User: The target is a death-on-curing family toxin of a type II toxin-antitoxin system, from Gammaproteobacteria.

Target sequence: MNYVLLSVDHVIAVHDYILDTHELQGFAGGKSLDGALGRVENRLNYGLIQDVYSLAASYAAAISQARCFNDGNKRTAFQVMDLLLELNNASMDWEIESVGQKIIMLAQTKIDEEEFANWLRKEATKRSS

Starting minibinder: MTKSQERSAAFVAKAIDYLREKAKNDPVIMAKLEEIIANAPKITAAQTQLQLLTLIAEWKKSQ

Backbone model:
């Protein structure tokens, strides 16, 4: 199955246009977005991404946990995930507070990538009926 | 409009505003932006956003 993917440069662009003018742009020292997204590509190559929801969860985890940016890591993770789902025909009518809480838990590793993907799948079935 | 449609339209608008502010003195980038805007009714908002992200990336590499 071929997915529409978002590159490192696409993720940087998302981050840069979503920040307010008074927020801190740029990368946190010693962090690698290339490395974080390399994990997503490796999981795809090893057959560990079973559907678009697993893919979206991998991007969200990579961005929120690597904390490559000074500000806006969780918002970037949300926007990248949301766009990725839409590009792959799985758009979601989220309640922003609910998804924000789940991304915070994912970023803190209180839930793992698989648990986040399962939550996404449950949310998708609520909207489809 | 659904919440998804409103959100997509808002992010497209935000990406356009970003390029108009940051790249206003780059006529090559601004011409490409106008082409993306002209093509937007023919494709989805997500596809438009992806084209805008690619253009933002192109502009940033030229800086």
């Amino acid at each position: 199955m071929n997915y529409v993917l978002l590159s490192v440069d696409h993720v940087i662009a998302v981050h840069d246009y979503i920040l307010d003018t008074h927020e801190l742009q740029g990368f946190a020292g010693g962090k690698s977005l290339d490395g974080a997204l390399g994990r997503v590509e490796n999981r795809l190559n090893y057959g560990l991404i079973q559907d678009v929801y697993s893919l979206a969860a991998s991007y969200a985890a990579a961005i929120s946990q690597a904390r490559c940016f000074n500000d806006g890591n969780k918002r970037t993770a949300f926007q990248v995930m949301d766009l990725l789902l839409e590009l792959n025909n799985a758009s979601m009518d989220w309640e922003i507070e609910s998804v924000g809480q789940k991304i915070i838990m994912l970023a803190q590793t209180k839930i793992d990538e698989e648990e986040f993907a399962n939550w996404l799948r449950k949310e998708a079935t609520k909207r489809s009926s | 409009m659904t919440k998804s449609q409103e959100r997509s339209a808002a992010f497209v608008a935000k990406a356009i505003d970003y390029l108009r502010e940051k790249a206003k003195n780059d006529p090559v980038i601004m011409a490409k932006l106008e082409e993306i805007i002209a093509n937007a009714p023919k494709i989805t908002a997500a596809q438009t956003q992806l084209q805008l992200l690619t253009l933002i990336a192109e502009w940033k590499k030229s800086q």

Expert: All structures here are predicted, and every binding outcome is computed from their interfaces rather than measured.

User: In the binder's first helix, K3 grazes target D93 and W94, while K14 rests against target Y17 and I18. Does K3M/K14A hold onto the target as well as the starting template?

Expert: Yes, about as well, by prediction. M3 still brushes target D93, and A14 keeps target Y17 while losing I18. Neither lysine seems essential. The template stays.

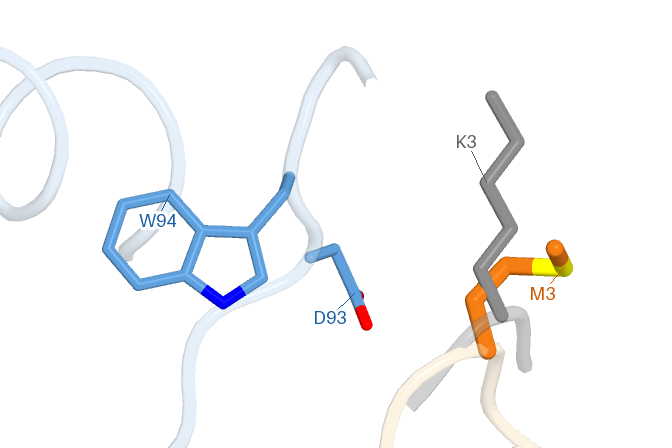
Binder K3M near target D93 and W94, with the old side chain gray, the new one orange and target residues blue. Here and below, any dashes link polar atoms that lie close in one sampled model; the description keeps to bonds found in a majority of the models.

User: Binder R7 lies against target F78, forms a salt bridge with D82 and hydrogen-bonds to the M92 backbone. Binder Q47, in helix 3, skims target L87. Tell me whether R7P/Q47A binds better or worse than the template.

Expert: Much worse, as modelled. A47 still skims target L87, but P7 only grazes target Q79 and D82, and binder S4 loses its backbone hydrogen bond to target D93. Proline is the likelier cause, since it removes the charge and disrupts helices.

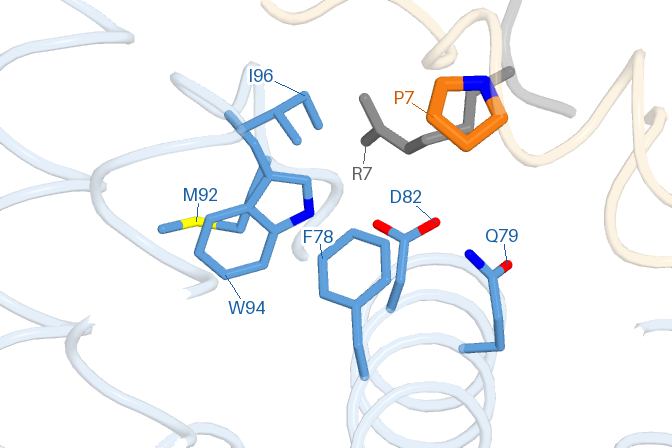
Binder R7P with target F78, D82 and M92.

User: In helix 3, binder A46 sits against target E86 and L87, and binder L53 against target H10, A13, V14 and Y17. I only have budget for improvements. Does A46V/L53Y qualify?

Expert: It doesn't; predicted binding falls sharply. V46 keeps the same neighbours, while Y53 gives up target H10 and A13 and reaches L83. Both side chains are larger, so either may crowd the interface.

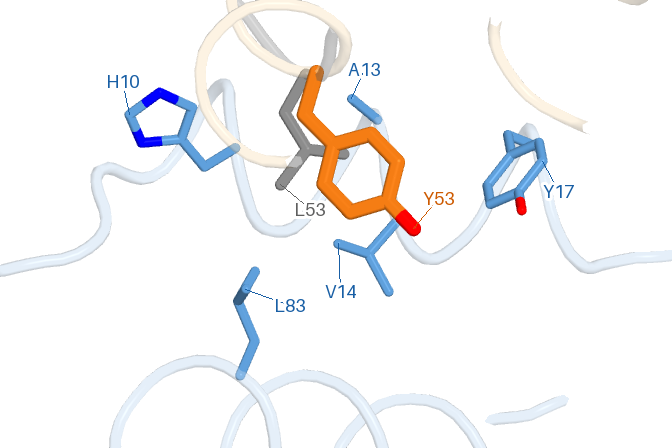
Binder L53Y among target H10, A13, V14, Y17 and L83.

User: Binder S4 makes a backbone hydrogen bond to target D93, and binder A46 meets target E86 and L87. Is S4R/A46Y a stronger or weaker binder than the template?

Expert: A far weaker one in the prediction. R4 keeps that bond and adds a salt bridge to target E86, which Y46 also touches, but binder S8 loses its hydrogen bond to E86. The large newcomers may crowd that glutamate.

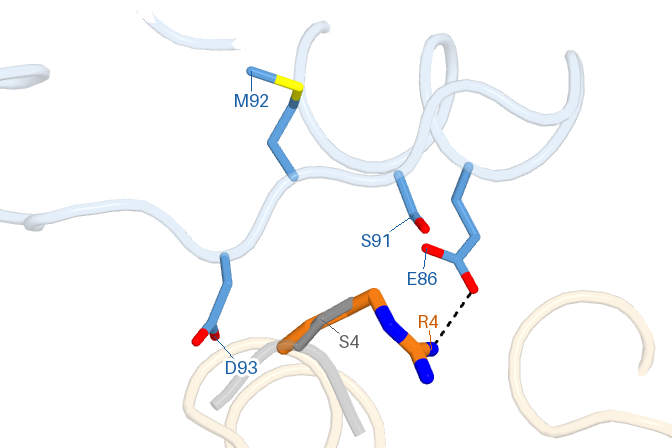
Binder S4R beside target E86, S91 and D93.

User: How does R7K/A46E alter recognition, given that binder R7 pairs with target D82 and binder A46 lies against target E86 and L87?

Expert: Predicted recognition worsens greatly, and the binder adopts a different pose. K7 merely brushes target E41, and E46 has no lasting contact. Lysine preserves the charge, so I suspect repulsion between binder E46 and target E86.

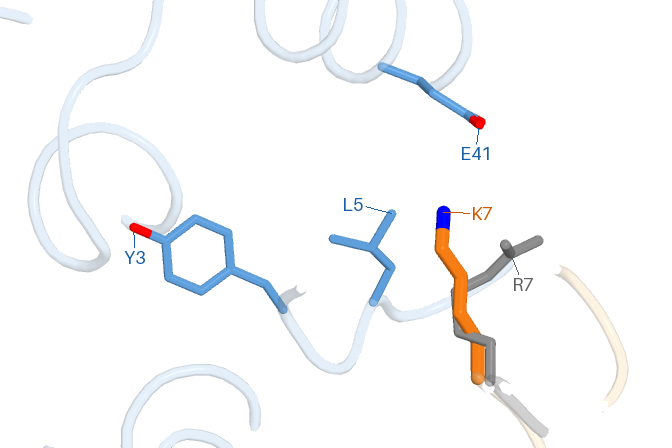
Binder R7K with target Y3, L5 and E41, the old binder overlaid on the new pose.

User: Binder R7 engages target F78, D82 and M92, whereas binder K24, in a loop, has no regular partner. Does R7Q/K24P hold on as well?

Expert: No, it is expected to hold far less well. The pose shifts, Q7 only skims target F78, Q79 and D82, and binder Y18 leaves target D16 and Y17. Losing the salt bridge may matter, though P24, still without a partner, could also reshape the loop.

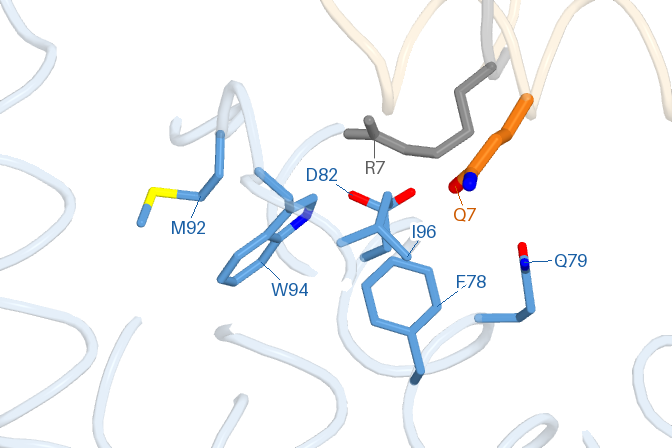
Binder R7Q with target F78, Q79 and D82.

User: Binder F11, in helix 1, rests on target Y17 and Q79, and binder T54, in helix 3, hydrogen-bonds to target H10. Is binding better or worse with F11Y/T54S?

Expert: Better, by prediction, and this design becomes the template. Y11 keeps target Q79 but not Y17, and S54 preserves the bond to target H10. The contacts don't explain the gain, and neither substitution can be credited alone.

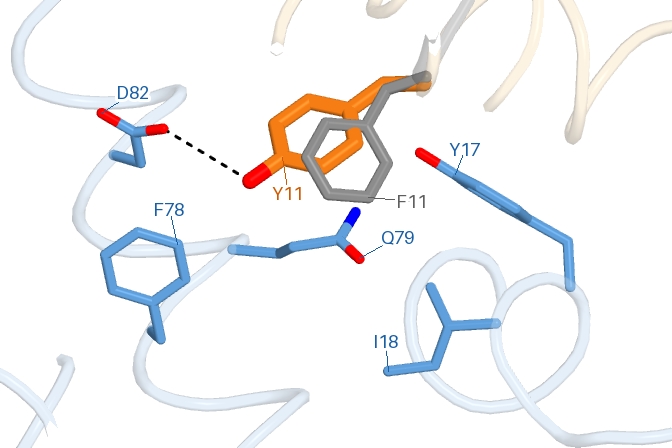
Binder F11Y near target Y17 and Q79.

User: Binder E21, in helix 1, makes no steady contact, and binder K61, in helix 3, forms a salt bridge with target D9. Does E21F/K61R earn a place in my budget?

Expert: It doesn't; computed binding is flat. F21 finds no partner and R61 keeps the bridge, so either positive side chain appears to serve.

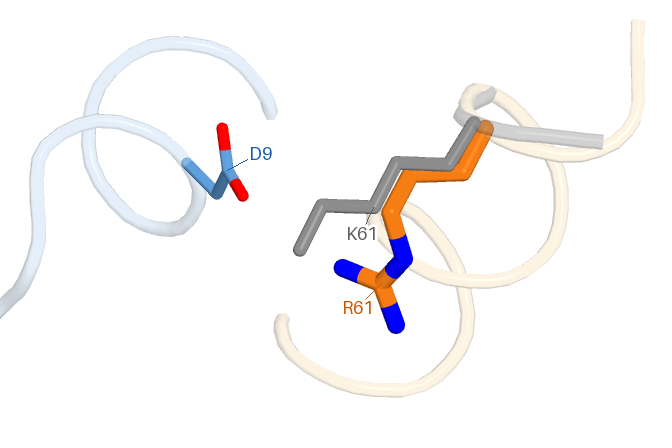
Binder K61R beside target D9.

User: Binder Y18, in helix 1, lies against target D16 and Y17, and binder L50, in helix 3, against target H10 and L87. Is Y18R/L50H stronger or weaker?

Expert: Weaker, as modelled. R18 only brushes target D20 and T21, H50 keeps the leucine's neighbours, and binder A15 and Q49 lose their contacts with target Y17. Both substitutions make a largely hydrophobic contact more polar, which probably costs packing.

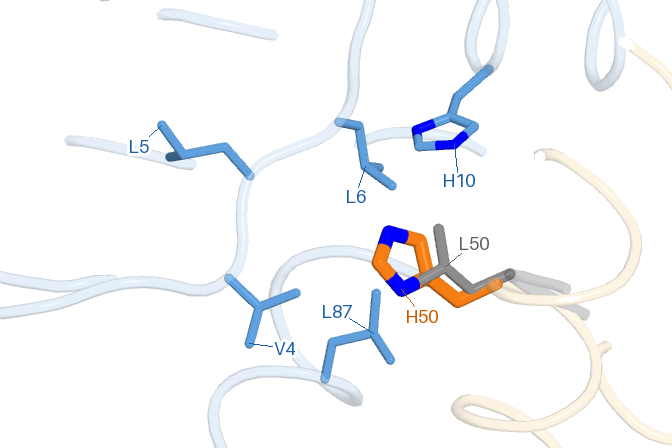
Binder L50H with target H10 and L87.

User: What does R7K/E21Y do to recognition? Binder R7 engages target F78, D82 and M92, and binder E21 has no partner.

Expert: Predicted recognition is essentially unchanged. K7 lies along target F78 and W94 and forms salt bridges with D82 and E86, while Y21 stays free. Lysine can work here, which points to A46E in the earlier R7K/A46E loss.

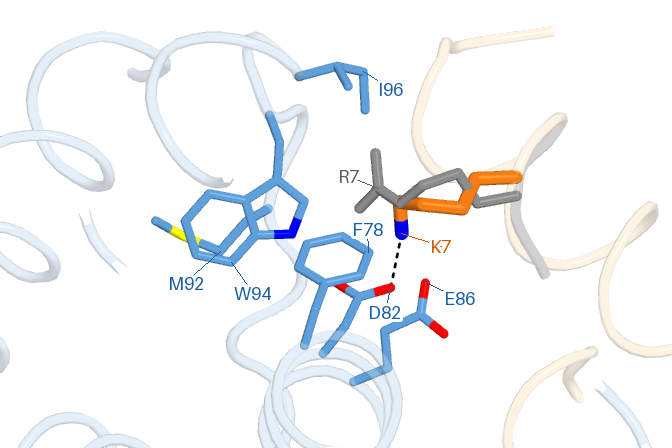
Binder R7K among target F78, D82, E86 and W94.

User: Binder T2, in the opening loop, grazes target D93. Binder K14 touches target Y17 and I18 and hydrogen-bonds to the I18 backbone. Does T2S/K14A hold on as well?

Expert: Yes, just as well in the model. S2 still grazes target D93, and A14 keeps only target Y17. The reach to I18 seems dispensable.

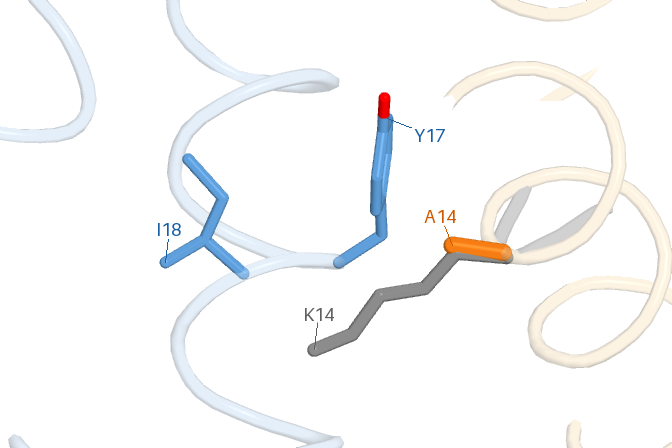
Binder K14A beside target Y17 and I18.

User: In helix 1, binder A9 has no steady contact and binder Y11 rests on target Q79. Tell me whether A9E/Y11N binds the target better or worse than the template does.

Expert: Better, according to the prediction, so it is the new template. N11 hydrogen-bonds to target Q79 and touches Y17, although binder K14 loses target I18. A compact amide plausibly suits the glutamine. E9 has no partner, but an indirect contribution remains possible.

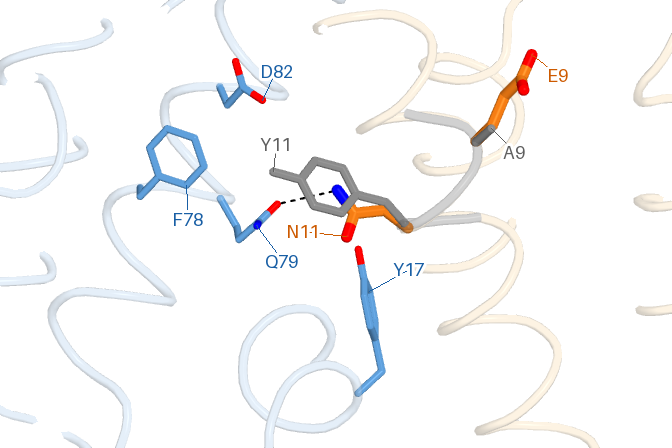
Binder Y11N and A9E, with target Y17 and Q79.

User: Binder S4 has its backbone bond to target D93, and binder L53 nestles among target H10, A13, V14 and Y17. Does S4E/L53Y qualify as an improvement?

Expert: It doesn't; modelled binding drops steeply. E4 puts a negative charge close to target D93. Y53 again trades target H10 and A13 for L83, and binder Q49 loses its hydrogen bond to target Y17. Repulsion and crowding could both contribute.

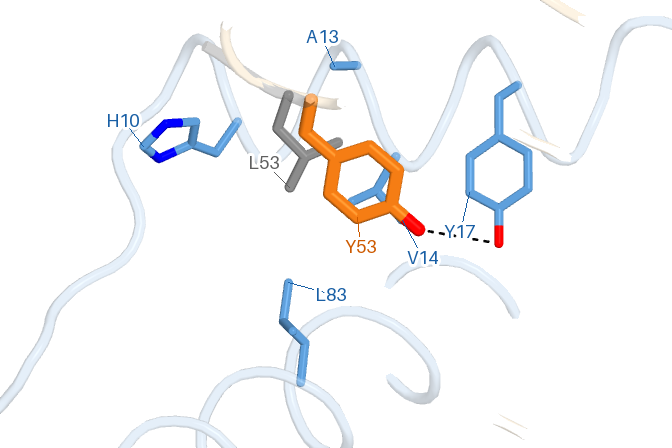
Binder L53Y with target H10, A13, V14, Y17 and L83.

User: Binder K3 now touches target D93 and makes a backbone hydrogen bond to it, and binder L53 contacts target H10, A13, V14 and Y17. Is K3I/L53Y stronger or weaker?

Expert: Much weaker, by prediction. I3 only skims target D93. Y53 hydrogen-bonds to target Y17, but binder A15 and Q49 lose that residue. L53Y accompanies large losses with different partners, suggesting that the ring fits poorly in the leucine's space.

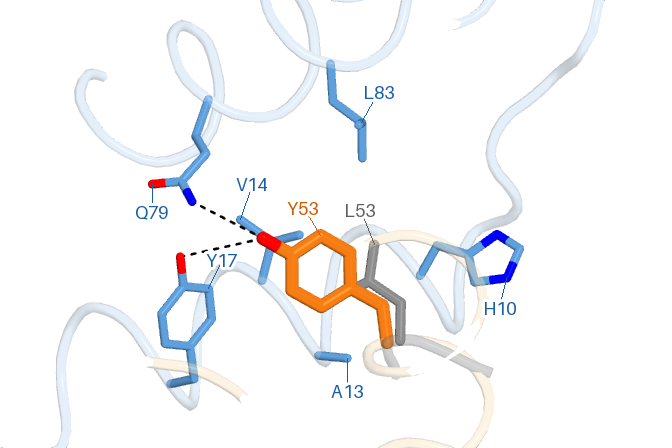
Binder L53Y near target V14, Y17, Q79 and L83.

User: Binder K14 and A15 both lean on target Y17. How does K14R/A15S change recognition?

Expert: It is predicted to stay about the same. R14 adds contact with target I18 and a hydrogen bond to its backbone, while S15 only grazes target Y17. This fits the idea that reaching I18 matters little.

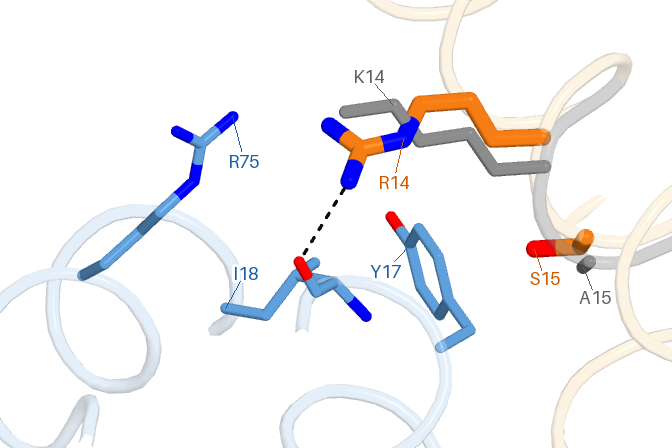
Binder K14R and A15S with target Y17 and I18.

User: Binder R7 bonds to target D82 and the M92 backbone, and binder A46 sits against target E86 and L87. Does R7Q/A46D keep its hold?

Expert: No, its computed hold is far poorer. Q7 only brushes target Q79 and D82, and binder S4 loses its bond to target D93. D46 stays against target E86 and L87, placing acid beside acid. Either substitution could be responsible.

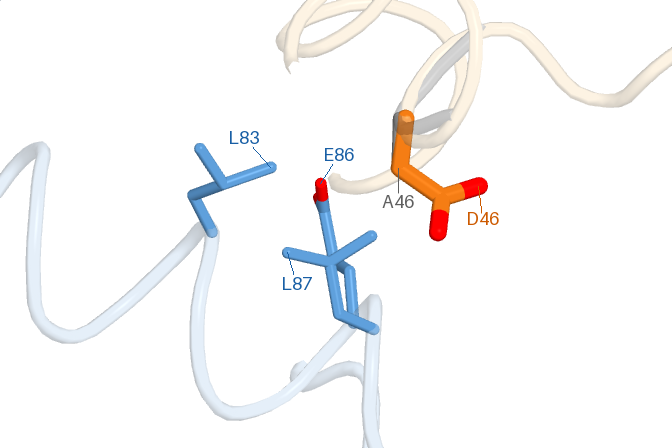
Binder A46D beside target L83, E86 and L87.

User: Binder R7 forms a salt bridge with target D82. Binder K60, in helix 3, forms one with target D16 and touches I12. Is R7M/K60N better or worse?

Expert: Neither; predicted binding looks about equal, though both bridges go. M7 lies against target F78 and D82, N60 only grazes target I12 and D16, and binder T2 and K3 gain contacts around target S91 to W94. Charge therefore seems optional at position 7. A long chain with a hydrophobic stretch may be what arginine, lysine and methionine offer over glutamine and proline.

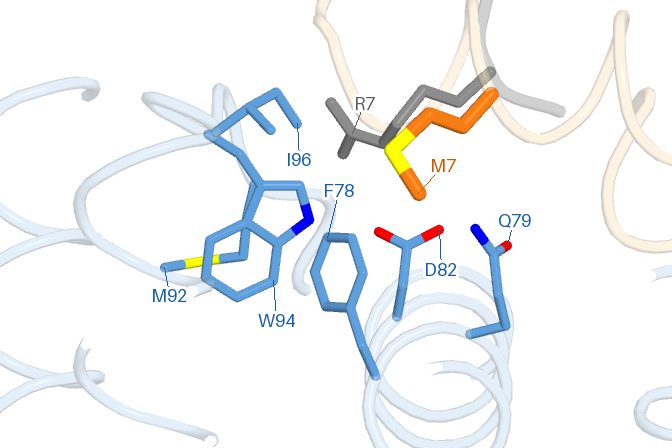
Binder R7M among target F78, D82 and W94.

User: Binder A15 touches target Y17, and binder L53 meets target H10, A13, V14 and Y17. Is A15E/L53V worth my budget?

Expert: No; expected binding is flat. E15 hydrogen-bonds to target Y17, V53 keeps target H10 and V14, and binder I56 now reaches Y17. A smaller aliphatic residue seems tolerable at 53, perhaps because others compensate.

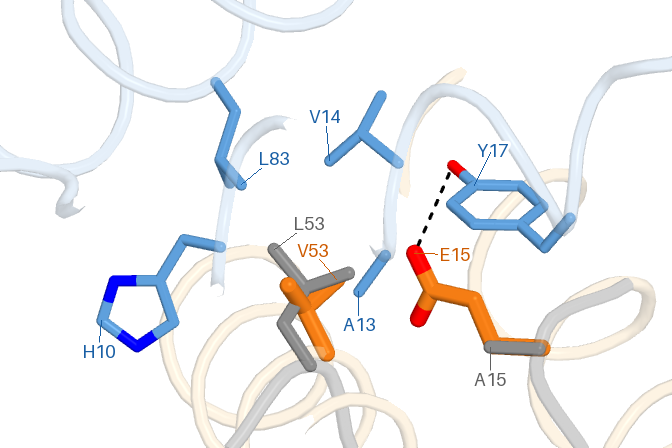
Binder L53V and A15E with target H10, V14 and Y17.

User: Take the same contacts, binder A15 on target Y17 and binder L53 among target H10, A13, V14 and Y17. Is A15W/L53M stronger or weaker?

Expert: Weaker in the prediction. W15 reaches target V14 as well as Y17, and M53 exchanges target A13 and Y17 for L83. Binder N11 loses its bond to target Q79, and binder Y18 leaves target D16. The bulky tryptophan may displace helix 1, though methionine could share the blame.

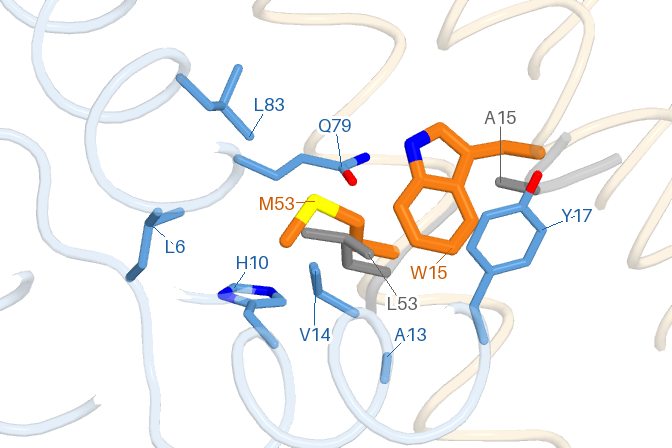
Binder L53M and A15W with target H10, V14, Y17 and L83.

User: Which design is best overall?

Expert: The template that carries A9E/F11N/T54S relative to the start. It is predicted to bind better than the starting design, with a confidently modelled interface.

Final sequence: MTKSQERSEANVAKAIDYLREKAKNDPVIMAKLEEIIANAPKITAAQTQLQLLSLIAEWKKSQ

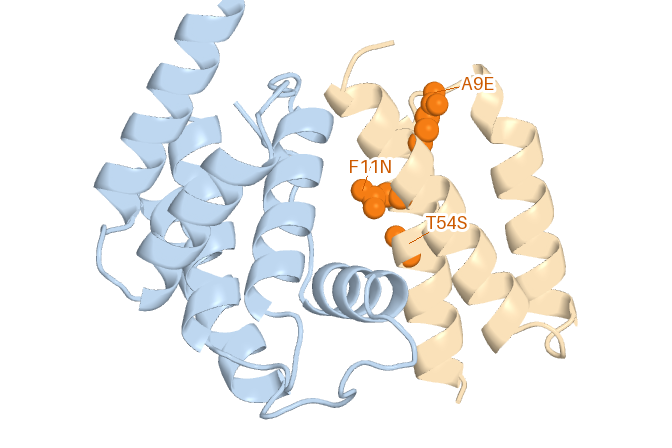
The final complex, with the target pale blue, the binder pale orange and side chains that differ from the start as orange spheres.

User: What does this target want from a binder?

Expert: The predictions favor helices 1 and 3 covering the target's H10, V14, Y17, L83 and L87, although every inference comes from paired substitutions. In helix 3, they favor binder L50 and leucine or valine at 53 for hydrophobic packing, alanine at 46 beside target E86, a small hydroxyl residue at 54 for target H10, and Q49 bonded to target Y17. Lysine or arginine at 61 suits target D9.

In helix 1, they favor a small S4, S8 bonded to target E86, and arginine, lysine or methionine at 7, near target F78 and D82. Binder N11 suits target Q79, and binder Y18 covers target D16 and Y17. Binder positions 14, 21 and 60 tolerate change.

The predictions argue against tyrosine at 53, larger or acidic residues at 46, and proline or glutamine at 7. With less certainty, they disfavor arginine or glutamate at 4, tryptophan at 15, and more polar replacements at 18 and 50.